The target is the interferon tau-like protein of Callorhinchus milii.

Target sequence: MAVHYQCGLSLFAMLCVSLTLGCSTLRLQKILIATTLNTLDEMGGRVPRHCVAVGAEQGIASPDLRLLLQPLQNNDRILLLHKTFQHLNKIFHKNMKSVTWDLTQVNHFRELLVTQRDVVKDCIHDSASDSKLSALSTIHTYFRKLQNFLKAKRYSACAWEVIRMETRAHLQQILILTARMTKGN

Starting minibinder sequence: DDDDEEDEELLVELIARTRSLFKQIAEFERRRKNLSPAERREFDAADRALERADRAINKVARRIAARS

A model of the two together, with the target as the first chain:
Amino acid sequence: MAVHYQCGLSLFAMLCVSLTLGCSTLRLQKILIATTLNTLDEMGGRVPRHCVAVGAEQGIASPDLRLLLQPLQNNDRILLLHKTFQHLNKIFHKNMKSVTWDLTQVNHFRELLVTQRDVVKDCIHDSASDSKLSALSTIHTYFRKLQNFLKAKRYSACAWEVIRMETRAHLQQILILTARMTKGN
Amino acid sequence: DDDDEEDEELLVELIARTRSLFKQIAEFERRRKNLSPAERREFDAADRALERADRAINKVARRIAARS
């Protein structure tokens, strides 16, 4: 039925069937996440020990994005992933003059964030569900605090290493979530 | 399939391990000036354990991403 429906209908109907069978671009998302994690590691190398303590002192409660989004419907997960990549894009375009990171890898990482935002955006289907409101608020509040932390530390090299650690953790959790979504119907 | 679920669970466990190691490293770093020789060895061991966990994570992440 679903295959016949998809084959016999307009492009709009094919998009609707794609959403009900799971968005096929999410398989590309898994590959992009793994590449992004490698690029994040390559651009800055090992996090200096003294910068690890700076992150612990900031007092920002880092959400586990996998656990936050796991109880939501797939459409809501996709919307929140899009919002997350929007926030990451915004942060990684801030002042990086203090870091000694590999600029080629930084630019590649930024491009990967843009691509992932756009790939996930193609899978968005509006939901009237109230269940995502708490997760939306948590993500928005967290990233605002993260941006304020970076600004308060005057975009220092250690503050950027904290951002890199936070981002790495988020991408790892997103990979697990995305892998589970591409297996489900 | 069982291999997919095993890798996902392994990645969850490795991520939790790295979080625990980051907390240990942060605590040792705050007390860096006051570490005993035994504590300094534990600090260095936690650092090496983090490196191993990070390599394992990257390997598992690549496997997860490569599956259709």

Every complex described here is a computer model, and every binding outcome is a prediction drawn from those models, not a measurement.

## Round 1: I25W

What does I25W do to the binder's first helix, where Ile25 rests against the target's Val52? It is predicted to impair binding severely. Tryptophan keeps Val52 and reaches Arg49, but elsewhere the binder loses contacts with Met165 and His50, along with Asp44's salt bridge to Arg49. The bulky ring probably displaces its neighbors.

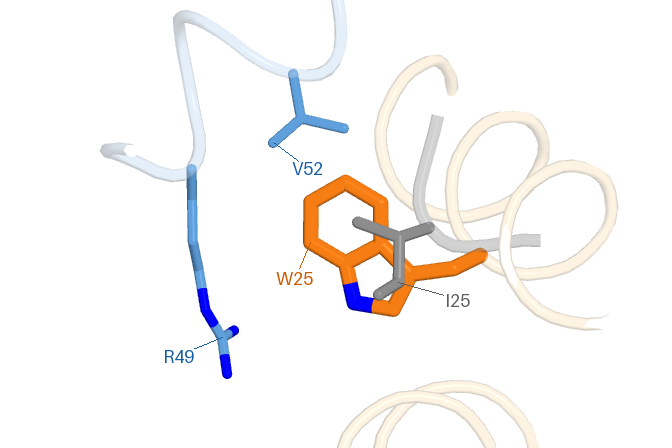
I25W beside target Arg49 and Val52, with the old side chain gray, the new one orange and target residues blue. These views use one predicted model apiece and draw its polar contacts as dashes; only those that persist from model to model count as bonds in the text.

## Round 2: D47E

Asp47, in the binder's second helix, forms salt bridges with target Arg46 and Arg49, hydrogen-bonds to Arg46's backbone and lies against Arg49. How does D47E fare? It is expected to hurt badly. Glutamate retains the salt bridges but loses the hydrogen bond and the close packing, suggesting that length matters here as well as charge.

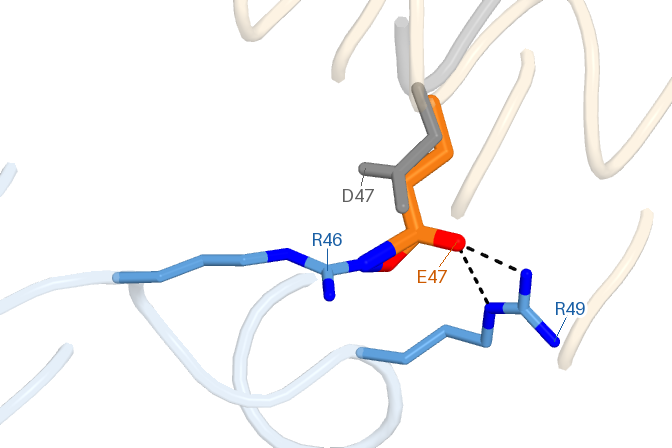
D47E with target Arg46 and Arg49.

## Round 3: D54W

Further along that helix, Asp54 pairs with the target's Arg168. What follows from D54W? The variant is less likely to bind, by the model. Tryptophan touches Val47 and Arg168, but this nonpolar surface apparently cannot compensate for the lost salt bridge.

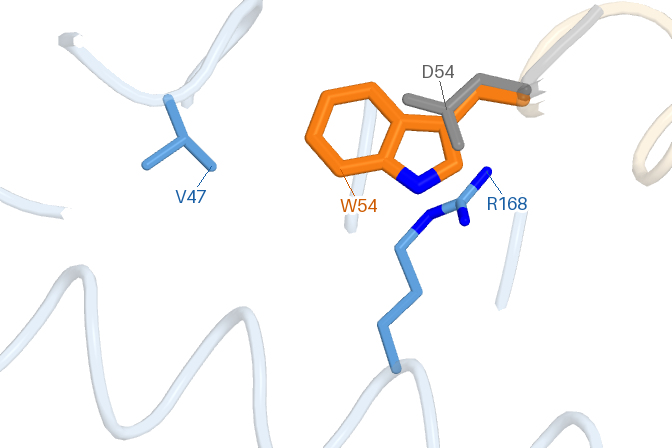
D54W with target Val47 and Arg168.

## Round 4: A65D

How does A65D affect the end of the second helix, where Ala65 sits against target Lys30? Predicted binding falls sharply. The model cannot place this variant with confidence, so its contacts are unknown. Despite the nearby lysine, a carboxylate may be costly to bury beside the target's nonpolar Ile31 and Ala34.

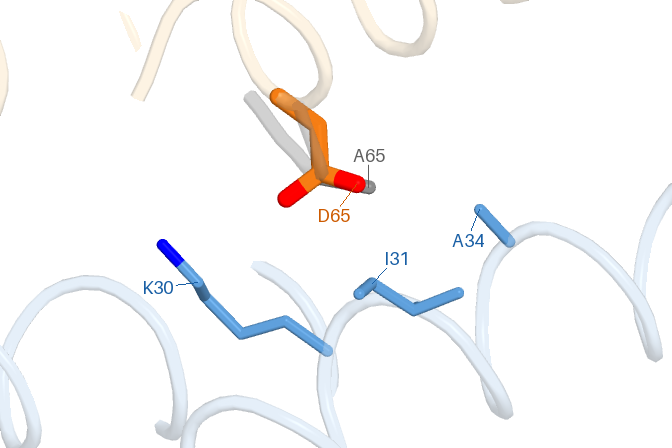
A65D laid onto the earlier design's pose, with target Lys30, Ile31 and Ala34.

## Round 5: I15V

The binder's Ile15, in the first helix, meets target Gln172 and Gln173. What comes of shortening it with I15V? The replacement is expected to hurt. Valine touches only Gln172, so the missing carbon probably leaves the space less well filled.

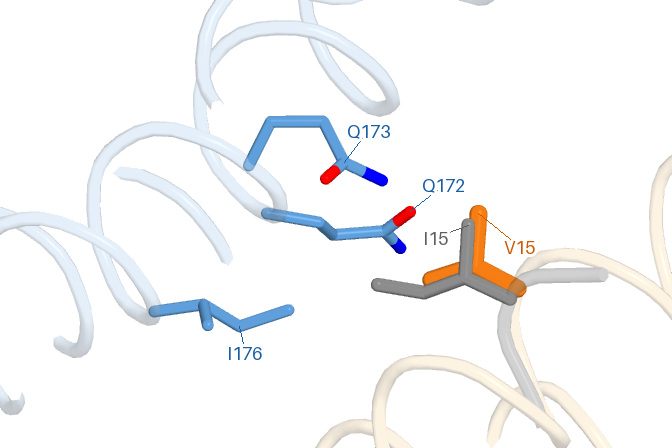
I15V with target Gln172, Gln173 and Ile176.

## Round 6: D4W

Near the binder's N-terminus, Asp4 touches target Lys183. What does D4W change? It is predicted to impair binding. Tryptophan still meets Lys183, and the binder's Glu8 gains packing against Ile176 and Arg180, so the contacts do not explain the decline. Removing negative charge near a basic patch may contribute.

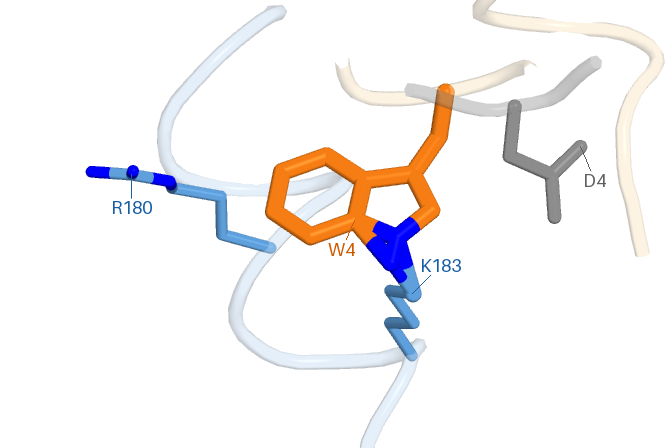
D4W with target Arg180 and Lys183.

## Round 7: I15F

What if I15F puts an aromatic ring where the binder's Ile15 meets target Gln172 and Gln173? Binding becomes much less likely, by the model. Phenylalanine keeps Gln172 but trades Gln173 for Ile176, which the binder's Glu8 now also touches. A rigid ring seems to be the wrong shape for this space.

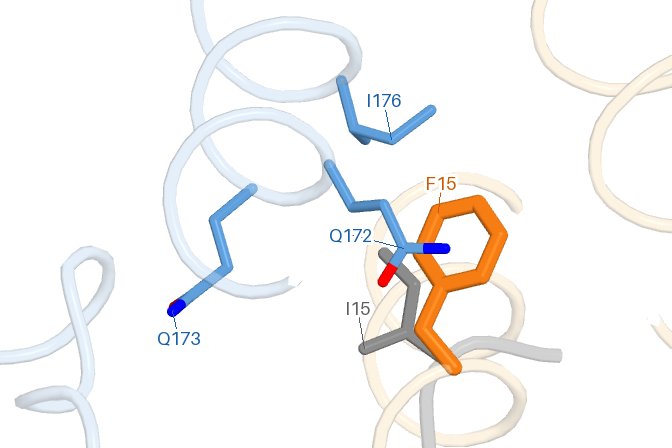
I15F with target Gln172, Gln173 and Ile176.

## Round 8: L11N

One helical turn earlier, the binder's Leu11 leans on target Ile176. What is the effect of L11N? It is expected to hurt greatly, and no reliable bound arrangement emerges. Asparagine is close to leucine in size, but its polar amide is probably a poor partner for isoleucine.

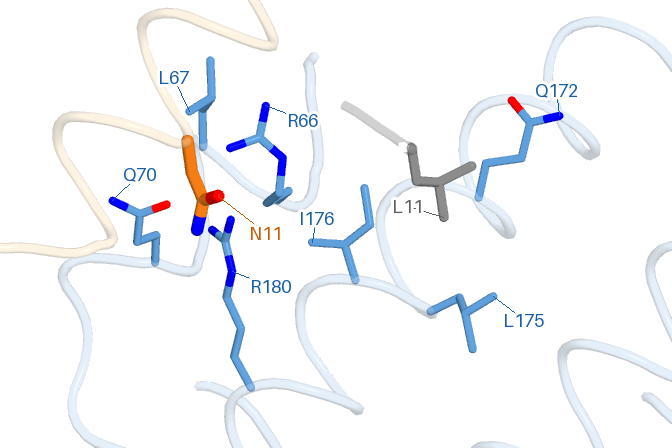
L11N laid onto the earlier design's pose, with nearby target residues including Leu175 and Ile176.

## Round 9: F22Y

Phe22, in the binder's first helix, contacts target Val52 and Met165. What does adding a hydroxyl through F22Y do? It is predicted to improve binding, and Tyr22 is carried forward in the new running best. The ring keeps the same partners and no new hydrogen bond appears, so the contacts leave the gain unexplained.

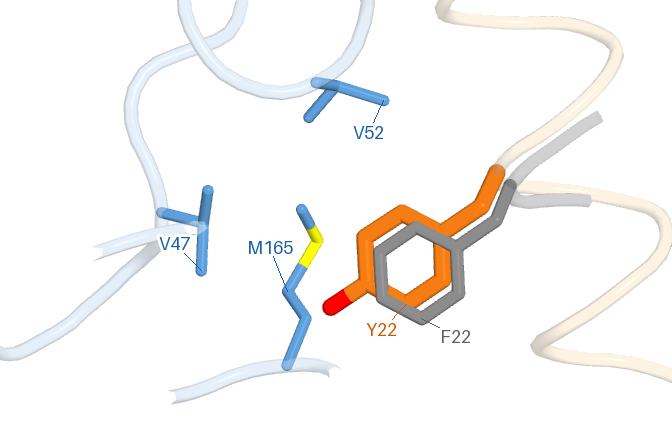
F22Y with target Val47, Val52 and Met165.

## Round 10: R67S

In the binder's tail, Arg67 makes a backbone hydrogen bond with target Lys30. How does R67S compare? Predicted binding is about the same, so arginine stays. Serine preserves that bond and adds another to Lys30, which may count for little at a flexible chain end.

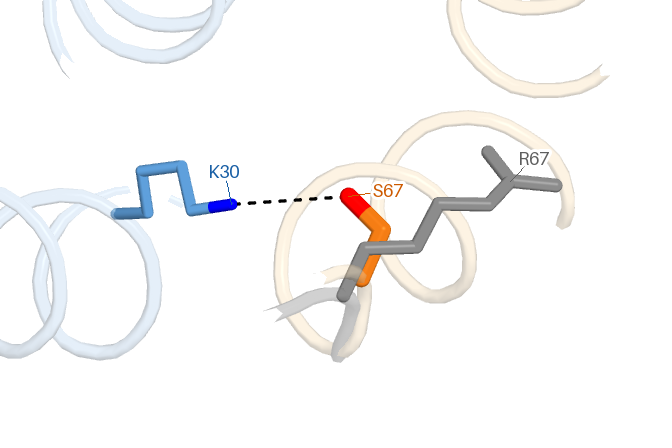
R67S with target Lys30.

## Round 11: I15S

In the running best, Ile15 lies against target Gln172. What happens with the small, polar replacement I15S? The model makes binding far less likely and finds no dependable placement for the variant. Serine could hydrogen-bond to a glutamine in principle, but it probably removes too much nonpolar bulk.

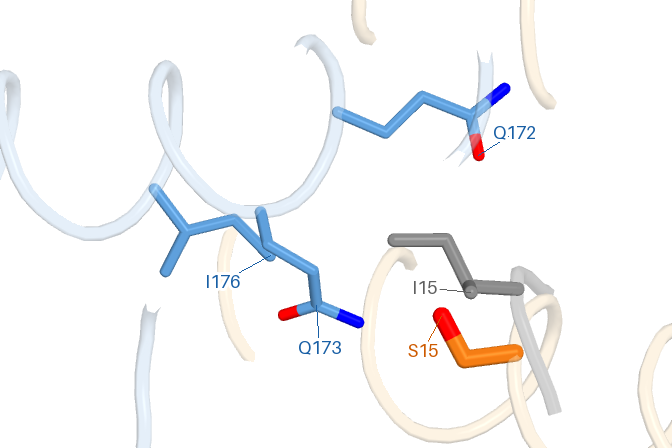
I15S laid onto the earlier design's pose, with target Gln172, Gln173 and Ile176.

## Round 12: I15M

And what of I15M at the same contact with target Gln172? It is expected to make little difference, and Ile15 remains. Methionine reaches both Gln172 and Gln173, while the binder's Ala26 gains Ala53 and its Ile64 loses a backbone hydrogen bond with Lys30. A flexible nonpolar chain plausibly fills the space that valine and serine underfill and phenylalanine fits poorly.

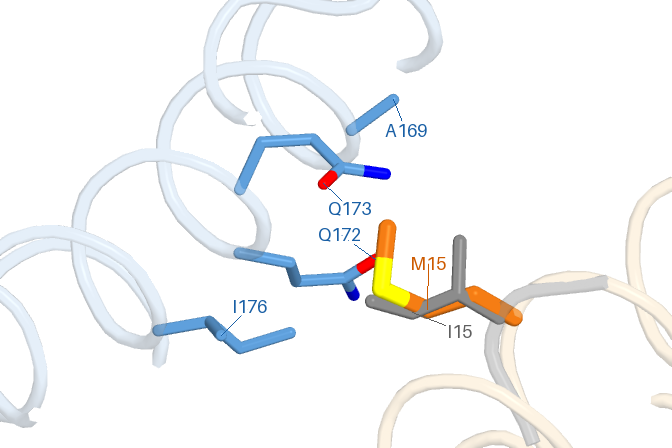
I15M with target Ala169, Gln172, Gln173 and Ile176.

## Round 13: A65S

The binder's Ala65 now only grazes target Lys30, Ile31 and Ala34. Where does A65S lead? The prediction hardly moves, and alanine is kept. Serine brushes the same residues, suggesting that this spot accepts a small neutral group more readily than a larger, charged aspartate.

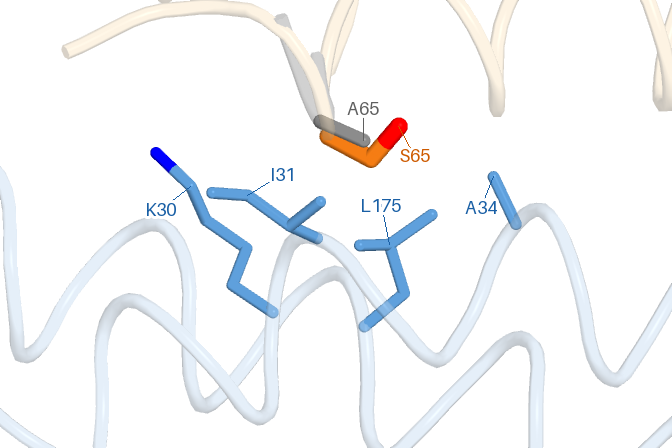
A65S with target Lys30, Ile31, Ala34 and Leu175.

## Round 14: E51P

Glu51, in the binder's second helix, forms a salt bridge with target Arg46. What does E51P bring? By the model, binding is about as likely as before, and glutamate stays. Proline makes only faint contact with Arg46. The binder also loses the Asp44 bridge to Arg49 and the Ile64 bond with Lys30, while its Ile25 gains Arg49. These contacts do not explain the tolerance, especially as proline usually disrupts helices.

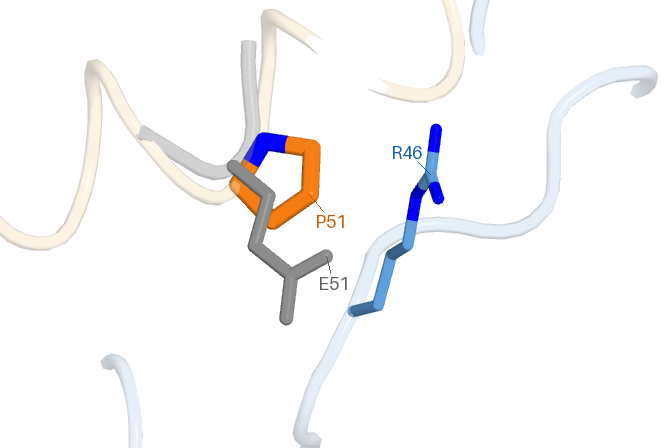
E51P with target Arg46.

## Round 15: A61V

Ala61, also in the second helix, just skims target Ala34 and Leu175. How does A61V fare? It is expected to help, and Val61 joins Tyr22 in the running best. Valine sits firmly against Ala34, Leu37 and Leu175, probably filling a hydrophobic hollow that alanine left partly empty.

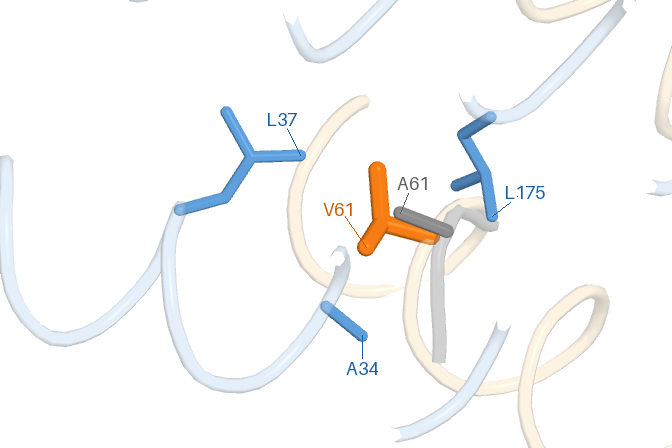
A61V with target Ala34, Leu37 and Leu175.

## Round 16: L11F

What does L11F do to the contact between the binder's Leu11 and target Ile176? It is predicted to impair binding, so leucine stays. Phenylalanine adds Gln172 and Leu175, but the binder's Glu8 loses Ala179 and its Val12 loses Arg66. Together with the asparagine result, this suggests a site that prefers a nonpolar side chain of moderate size.

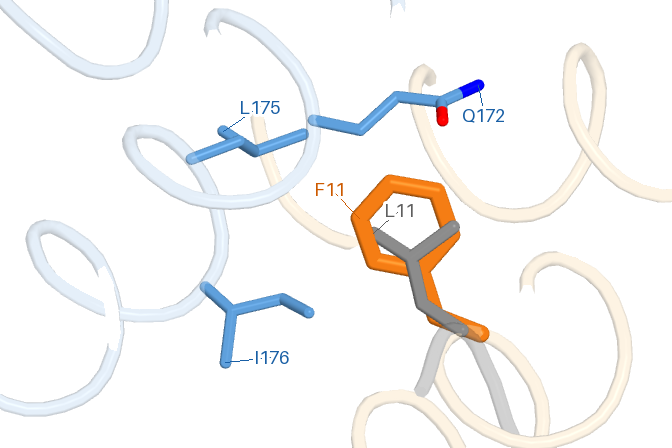
L11F with target Gln172, Leu175 and Ile176.

## Round 17: I15M with Val61

With Val61 in place and Ile15 still against target Gln172, how does I15M compare? Predicted binding is again essentially unchanged, and isoleucine is retained. Methionine adds Gln173, but the binder's Glu8 loses Ala179 and its Asp47 loses the hydrogen bond to Arg46's backbone. The gain and losses may roughly cancel.

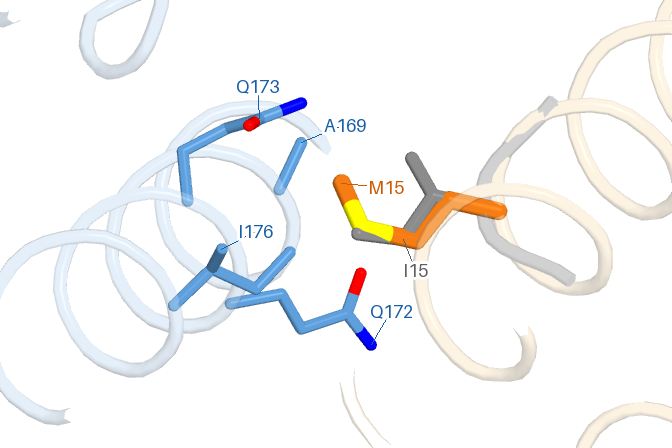
I15M with target Ala169, Gln172, Gln173 and Ile176.

## Round 18: S68D

The binder's C-terminal Ser68 lightly brushes target Arg27. What does S68D do there? It is expected neither to help nor to hurt, and serine remains. Aspartate stays in marginal contact and forms no salt bridge, perhaps because the tail is too mobile.

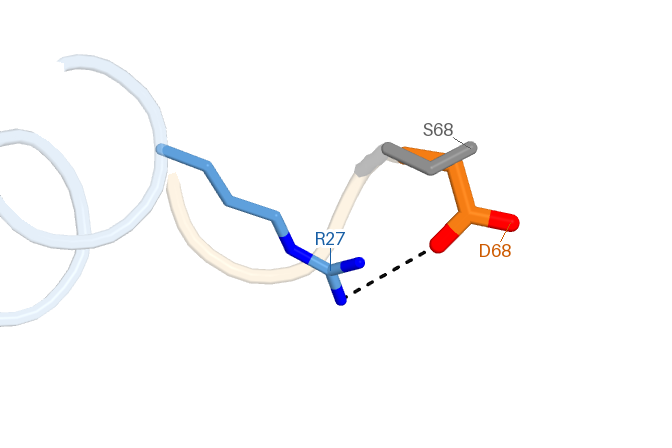
S68D with target Arg27.

## What this target wants

The best design overall carries F22Y/A61V. Its interface is modeled with confidence, and it is predicted to bind far better than the starting design.

Final sequence: DDDDEEDEELLVELIARTRSLYKQIAEFERRRKNLSPAERREFDAADRALERADRAINKVVRRIAARS

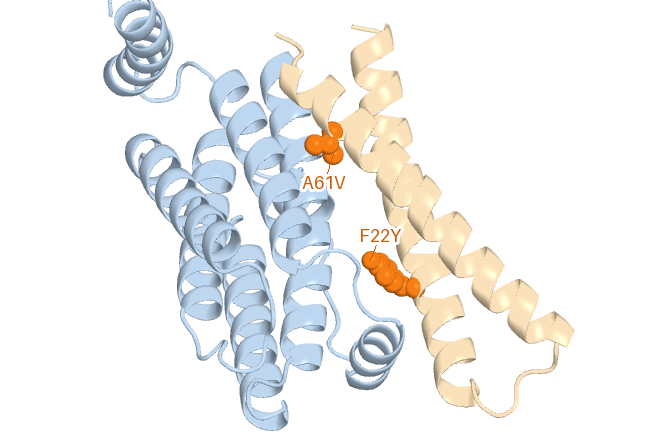
The final complex, with the target pale blue, the binder pale orange and the side chains that differ from the start as orange spheres.

Along the binder's first helix, the predictions favor closely fitted side chains: leucine at 11 against target Ile176, isoleucine or methionine at 15 against Gln172, tyrosine at 22 against Val52 and Met165, and isoleucine at 25 against Val52. On the second helix, they favor valine at 61 against Ala34, Leu37 and Leu175, and a small neutral residue at 65.

They also favor acids facing the target's basic residues, particularly the binder's Asp47 at Arg46 and Arg49 and its Asp54 at Arg168. The binder's Glu8 and Asp44 form salt bridges too, but were never varied. Its Glu51 and tail positions 67 and 68 tolerate the replacements tried.

The predictions argue against aromatic bulk at binder positions 4, 11, 15, 25 and 54, small or polar replacements for Leu11 and Ile15, a longer acid at 47 and aspartate at 65. Added contacts seem most useful when they fill available space without disturbing the rest of the interface.